# Fitting a minibinder to shikimate kinase

How can a small helical protein settle onto a surface where acidic, basic and greasy side chains lie side by side? Covering nonpolar groups is usually favorable, but every charge buried along with them gives up water and needs a partner. That is the problem this site on an alphaproteobacterial shikimate kinase poses for a 64-residue, three-helix binder.

All structures and outcomes here are computed predictions, not measurements.

Target sequence: MNQHKSQTKSDAARQFIVLVGLMGSGKTSIGRRIAGASGLPFVDTDDEVEKAAGCTIPEIFSRFGEQEFRNGERRVIARILAGQPSVIASGGGSFIDGQTRAAIKKHGVCIWLRADLDTLVKRTQRKNNRPLLQNGDPREILRRLMEERYPIYGEADIIIDVGDELADHTAKRAMKLIDEFRKQDAAASVK

Starting binder: MTEEELEDKALAYSQAIEAAETVQKLDDEEKKRELMEELAEIKSDMSVDEKFDAFFRIMGKALS

Each mutant is built on the baseline, the best design so far, and compared with it. Substitutions are always in the binder.

## Tyr13→Ala

Tyr13, in helix 1, lies against the target's Asp46, Asp47, Glu50 and Ile57, hydrogen-bonding to Asp47 and Glu50. What happens with alanine there?

The mutant is predicted to bind worse. Alanine only grazes the target's Asp46, and losing both ring and hydroxyl probably explains the drop.

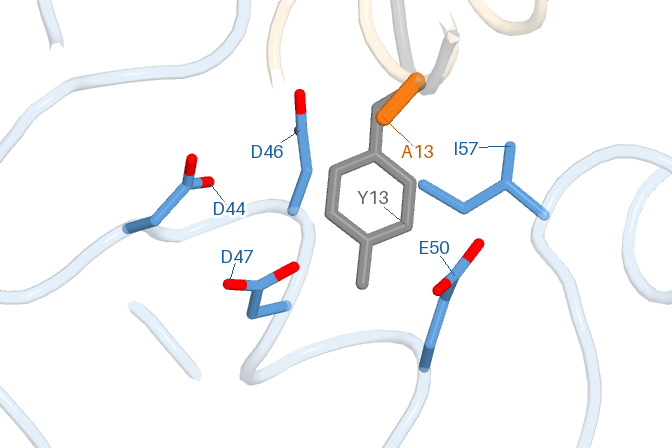
Tyr13→Ala near Asp46, Asp47, Glu50 and Ile57, with the old side chain gray, the new one orange and target residues blue. The close-ups each come from a single predicted structure, whose polar contacts are dashed; the description keeps to bonds found in a majority of the models.

## Glu21→Ser

Glu21, in helix 1, forms salt bridges with the target's Arg70 and Arg149 but sits near its Glu66. How does serine compare?

Computed binding goes up, and this mutant becomes the baseline. Ser21 hydrogen-bonds to the target's Glu66. Relieving the repulsion between acids apparently outweighs the lost salt bridges.

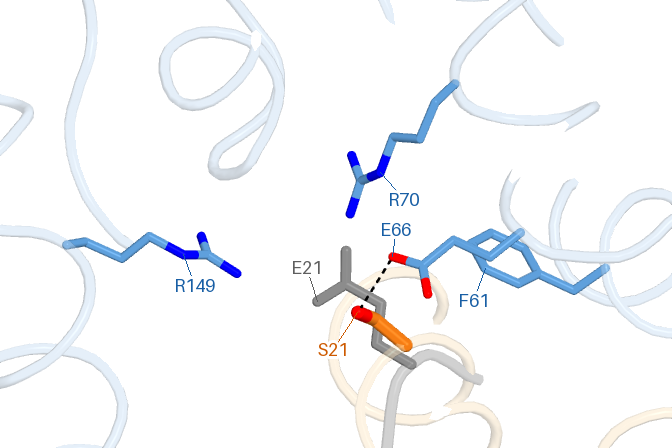
Glu21→Ser with the target's Glu66, Arg70 and Arg149.

## Ile17→Thr

Ile17, in helix 1, rests on the target's Ile57 and Phe69. What does threonine do here?

It is expected to hurt badly. Thr17 keeps the target's Phe69 but loses Ile57, suggesting that a smaller, polar side chain fills this greasy patch poorly.

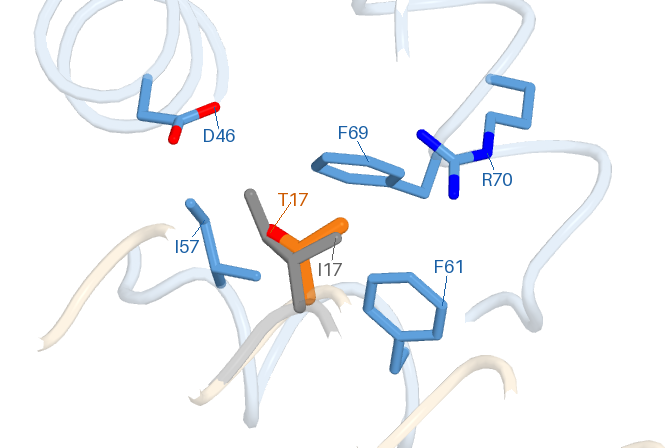
Ile17→Thr beside the target's Ile57, Phe61 and Phe69.

## Phe55→Met and Lys61→Tyr

In helix 3, Phe55 has no consistent target contact and Lys61 just brushes the target's Asn135. What follows from substituting both?

The mutant underperforms heavily in silico. Met55 grazes the target's Pro58, and Tyr61 finds no stable partner. These contacts do not explain the loss; altered packing within the binder might.

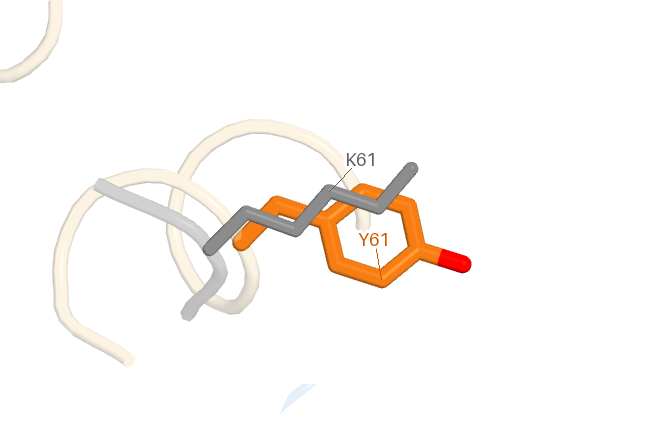
Lys61→Tyr, with no target residue close enough to be drawn.

## Gln24→Glu and Ala40→Thr

Gln24, in helix 1, touches the target's Gly65, while Ala40, in helix 2, hardly reaches its Ser62. How do glutamate and threonine fare?

The pair is predicted to bind better and is carried forward. Glu24 adds contact with the target's Glu66, including a hydrogen bond to its backbone, and Thr40 settles against the target's Pro58. Either could account for the gain.

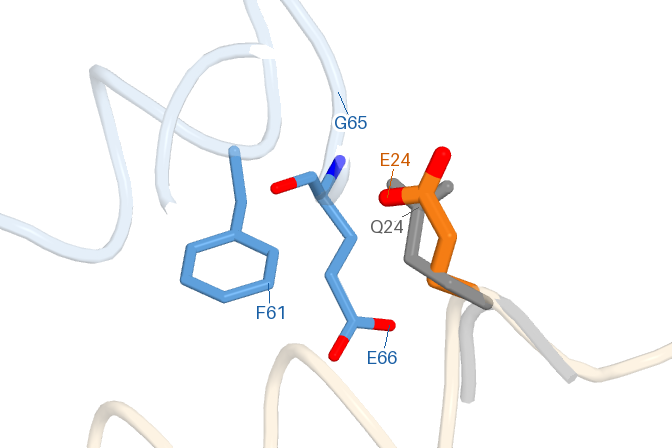
Gln24→Glu near the target's Phe61, Gly65 and Glu66.

## Glu4→Lys and Tyr13→Arg

Glu4, in helix 1, pairs with the target's Arg126. Tyr13 still covers the target's acidic patch, now hydrogen-bonding only to Asp47. What if both become basic?

Computed binding goes down sharply. Arg13 forms salt bridges with the target's Asp44, Asp47 and Glu50 but leaves Ile57, while Lys4 faces a like charge in Arg126. The binder's Lys9 also loses its bridge to Asp47. Either substitution may be responsible.

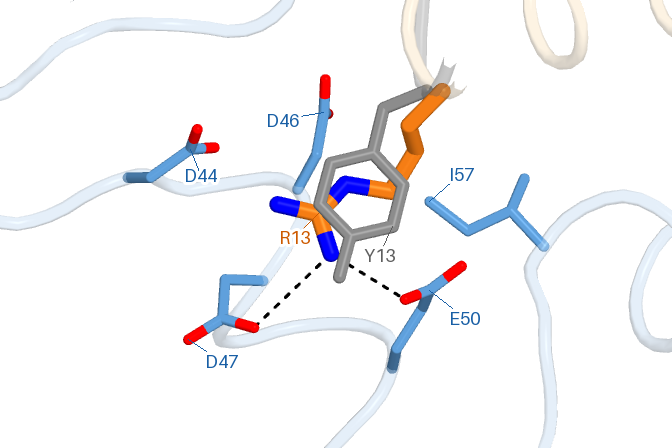
Tyr13→Arg among the target's Asp44, Asp46, Asp47 and Glu50.

## Tyr13→His

How does histidine compare with the tyrosine that spans the target's acids and Ile57?

It underperforms in silico. His13 touches the same four target residues but hydrogen-bonds to Glu50 instead of Asp47. The smaller ring may be unable to reproduce tyrosine's reach.

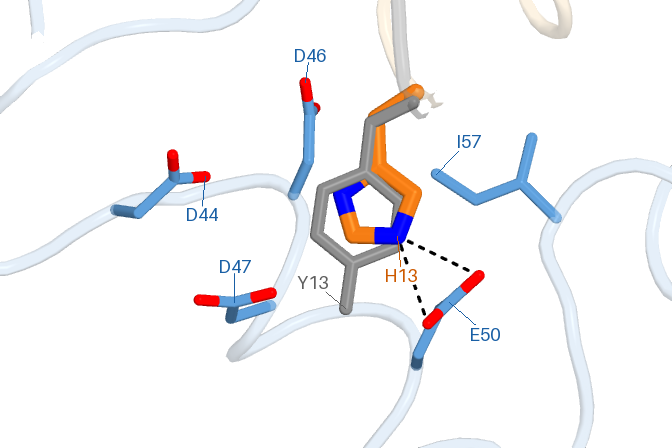
Tyr13→His near the target's Asp47, Glu50 and Ile57.

## Tyr13→Phe and Ala16→Ile

Tyr13 hydrogen-bonds to the target's Asp47, and Ala16, a turn along, touches its Pro58. What comes of making both more hydrophobic?

The mutant is predicted to bind far worse. Phe13 keeps the packing without the hydrogen bond, and Ile16 reaches the target's Ile57 as well as Pro58. Acids covered without a partner, or crowding at position 16, could explain it.

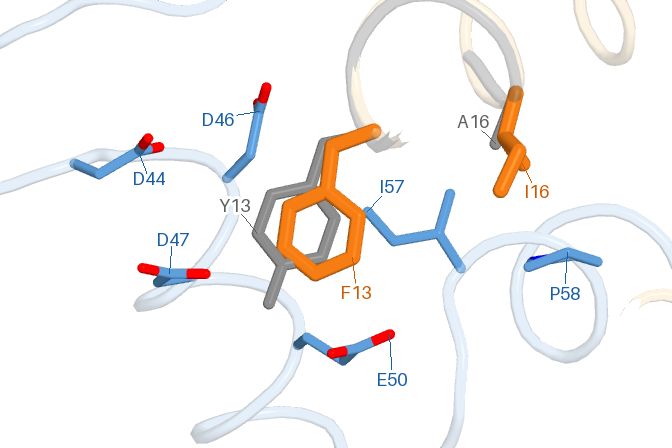
Tyr13→Phe and Ala16→Ile with the target's Asp47, Ile57 and Pro58.

## Tyr13→Lys

What about lysine alone in place of the ring lying on the target's Asp46, Asp47, Glu50 and Ile57?

The substitution is expected to hurt. Lys13 forms salt bridges with the target's Asp47 and Glu50, but the binder's Lys9 loses its own to Asp47. Across these variants, the patch seems to prefer a broad ring with a well-placed hydrogen bond over an opposite charge.

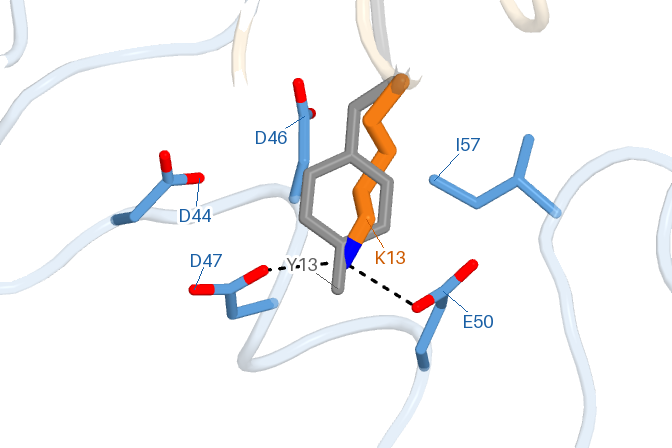
Tyr13→Lys beside the target's Asp46, Asp47 and Glu50.

## Glu3→Asn and Ile17→Pro

In helix 1, Glu3 pairs with the target's Arg33, and Ile17 sits on its Ile57 and Phe69. How do asparagine and proline behave?

Computed binding goes down steeply, and the complex cannot be modelled reliably enough to read contacts. Proline, which lacks a backbone NH and disrupts helices, is the likelier cause, though it is not tested alone.

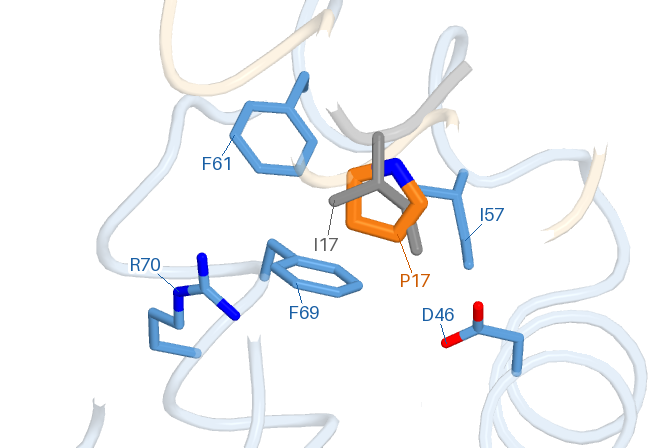
Ile17→Pro with the target's Ile57, Phe61 and Phe69.

## Ala20→Val and Ser21→Tyr

Ala20, in helix 1, touches the target's Phe61, and Ser21 hydrogen-bonds to its Glu66. What do larger side chains bring?

This mutant underperforms by a wide margin in silico. Val20 adds the target's Pro58, and Tyr21 meets its Phe61, Arg70 and Gly93. However, the binder's Tyr13 loses Ile57 and its Glu24 loses the backbone hydrogen bond, so the combined bulk may displace the helix.

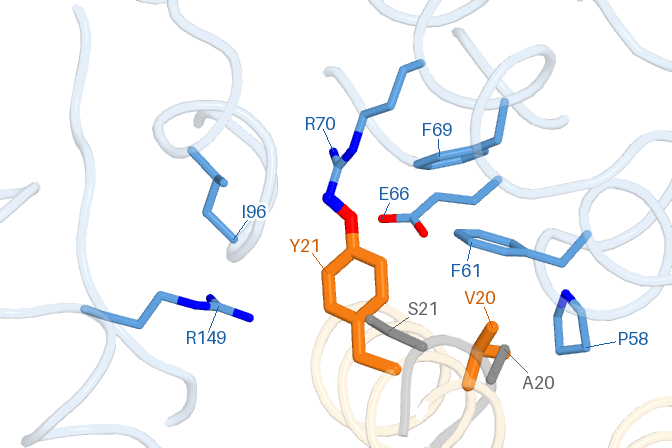
Ser21→Tyr and Ala20→Val near the target's Pro58, Phe61, Glu66 and Arg70.

## Glu7→Leu and Ser14→Met

In helix 1, Glu7 hydrogen-bonds to the backbone and side chain of the target's Ser29, while Ser14 touches its Met23. What if both turn nonpolar?

The pair is expected to hurt greatly. No trustworthy binding arrangement emerges, so contacts offer no explanation.

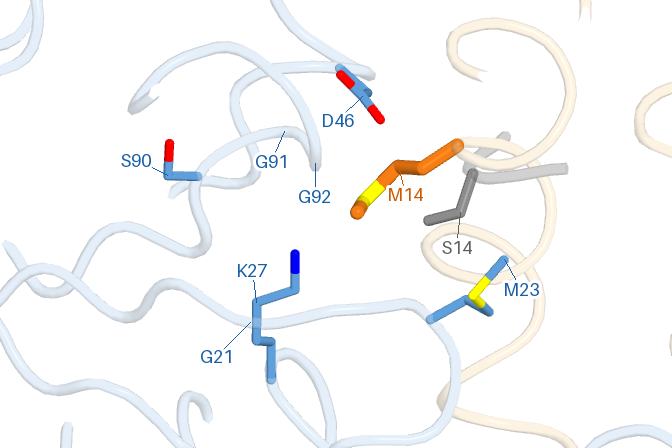
Ser14→Met with the target's Met23, Lys27 and Asp46.

## Glu7→Leu

What happens when leucine replaces Glu7, the partner of the target's Ser29, with Ser14 left alone?

This mutant is also predicted to bind far worse. Leu7 lies against the target's Thr28 and Ser29 but cannot make glutamate's hydrogen bonds, which probably anchor this end of the helix. The substitution is damaging even without Met14.

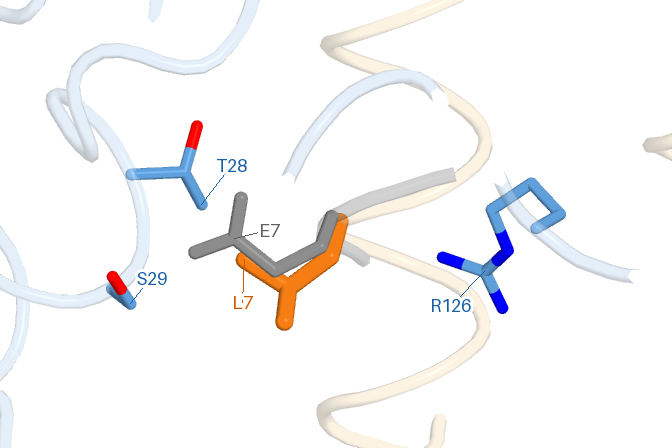
Glu7→Leu beside the target's Thr28, Ser29 and Arg126.

## Ser14→Glu and Asp53→Ala

Ser14 touches the target's Met23, and Asp53, in helix 3, forms a salt bridge with its Arg130. What results from adding one acid and removing the other?

The mutant outperforms the baseline in silico and replaces it. Glu14 keeps the target's Met23, pairs with Lys27 and hydrogen-bonds to the Gly92 backbone, despite lying near Asp46. Ala53 only skims the target's Asn129 and Pro131. Glutamate's new partners are a plausible explanation, but neither substitution is isolated.

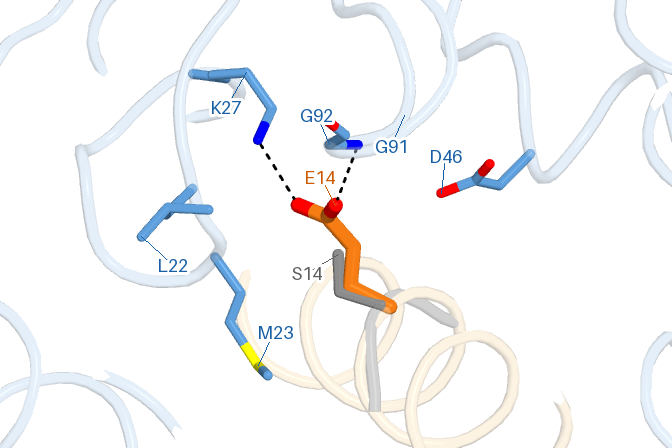
Ser14→Glu among the target's Met23, Lys27, Asp46 and Gly92.

## Glu18→Asp and Leu63→Tyr

Glu18, in helix 1, lies on the target's Met23 and Leu145 and pairs with its Arg149. Leu63, in helix 3, touches the target's Arg144. How do aspartate and tyrosine compare?

Computed binding goes down. Asp18 keeps the same partners and Tyr63 adds the target's Ile141, while the binder's Leu39 slips off Pro58. These small differences do not clearly explain the result.

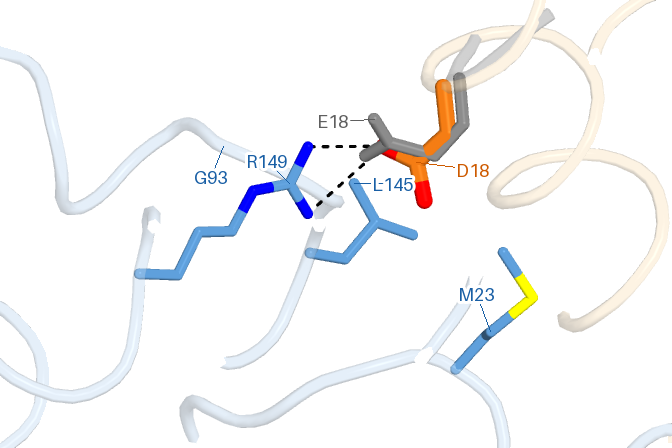
Glu18→Asp with the target's Met23, Leu145 and Arg149.

## Thr40→Ser

Thr40 rests on the target's Pro58. What does removing its methyl group do?

It is expected to hurt. Ser40 scarcely reaches Pro58, and the binder's Leu39 loses that contact too. The methyl probably helps seat helix 2 against the proline ring.

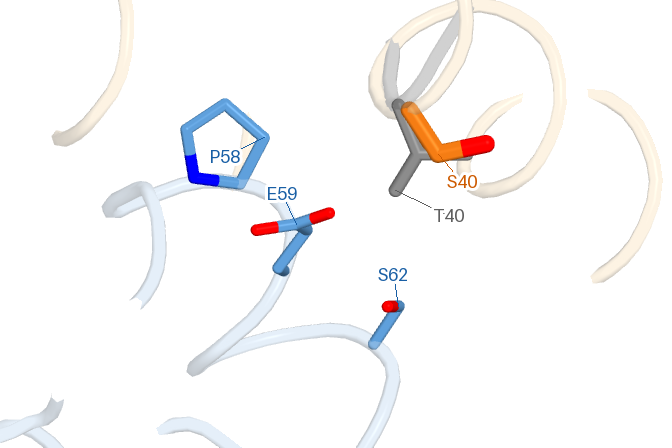
Thr40→Ser near the target's Pro58, Glu59 and Ser62.

## Thr40→Lys and Leu63→Tyr

With Thr40 on the target's Pro58 and Leu63 on its Arg144, what do lysine and tyrosine change?

The mutant is predicted to bind much worse. Lys40 trades the target's Pro58 for Ser62, and Tyr63 trades Arg144 for Ile141. Losing Pro58 echoes the serine result, but Tyr63 may contribute too.

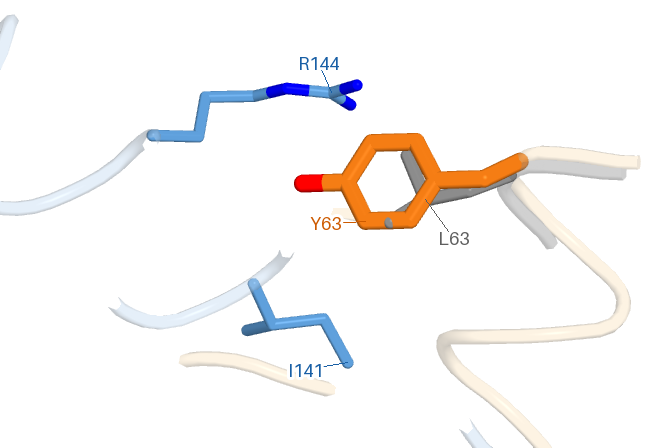
Leu63→Tyr beside the target's Ile141 and Arg144.

## The resulting design

The best design carries Ser14→Glu, Glu21→Ser, Gln24→Glu, Ala40→Thr and Asp53→Ala. It is predicted to bind far better than the start, with a confidently modelled interface.

Final binder: MTEEELEDKALAYEQAIEAASTVEKLDDEEKKRELMEELTEIKSDMSVDEKFAAFFRIMGKALS

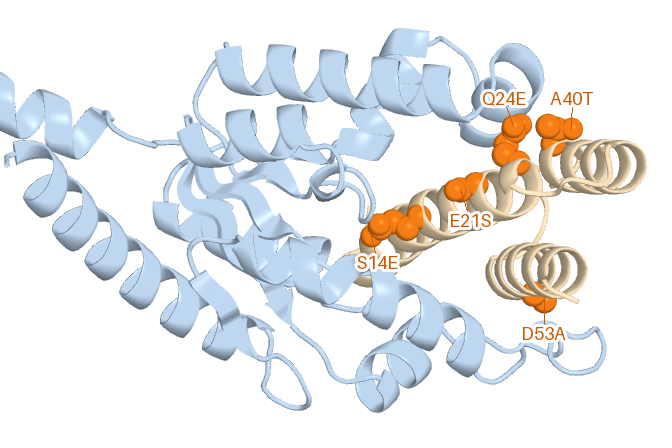
The final complex, with the target pale blue, the binder pale orange and side chains that differ from the start as orange spheres.

## What does this target want?

The predictions favor an interface carried mainly by the binder's helix 1: glutamate at position 7 for the target's Ser29, tyrosine at 13 across its acidic patch, and isoleucine at 17 on Ile57 and Phe69. Position 21 does best with a small, neutral hydrogen-bonding side chain beside the target's Glu66. In helix 2, position 40 favors threonine against the target's Pro58. Glutamates at 14, reaching the target's Lys27, and at 24 belong to the best design, though each arrives with another substitution.

The predictions argue against leucine at 7, alanine, histidine or lysine at 13, threonine at 17 and serine at 40. Paired mutants also caution against proline within helix 1, added bulk at 16, 20 and 21, and tyrosine at 63. Extra salt bridges alone do not ensure better computed binding; here they have to come with a close fit.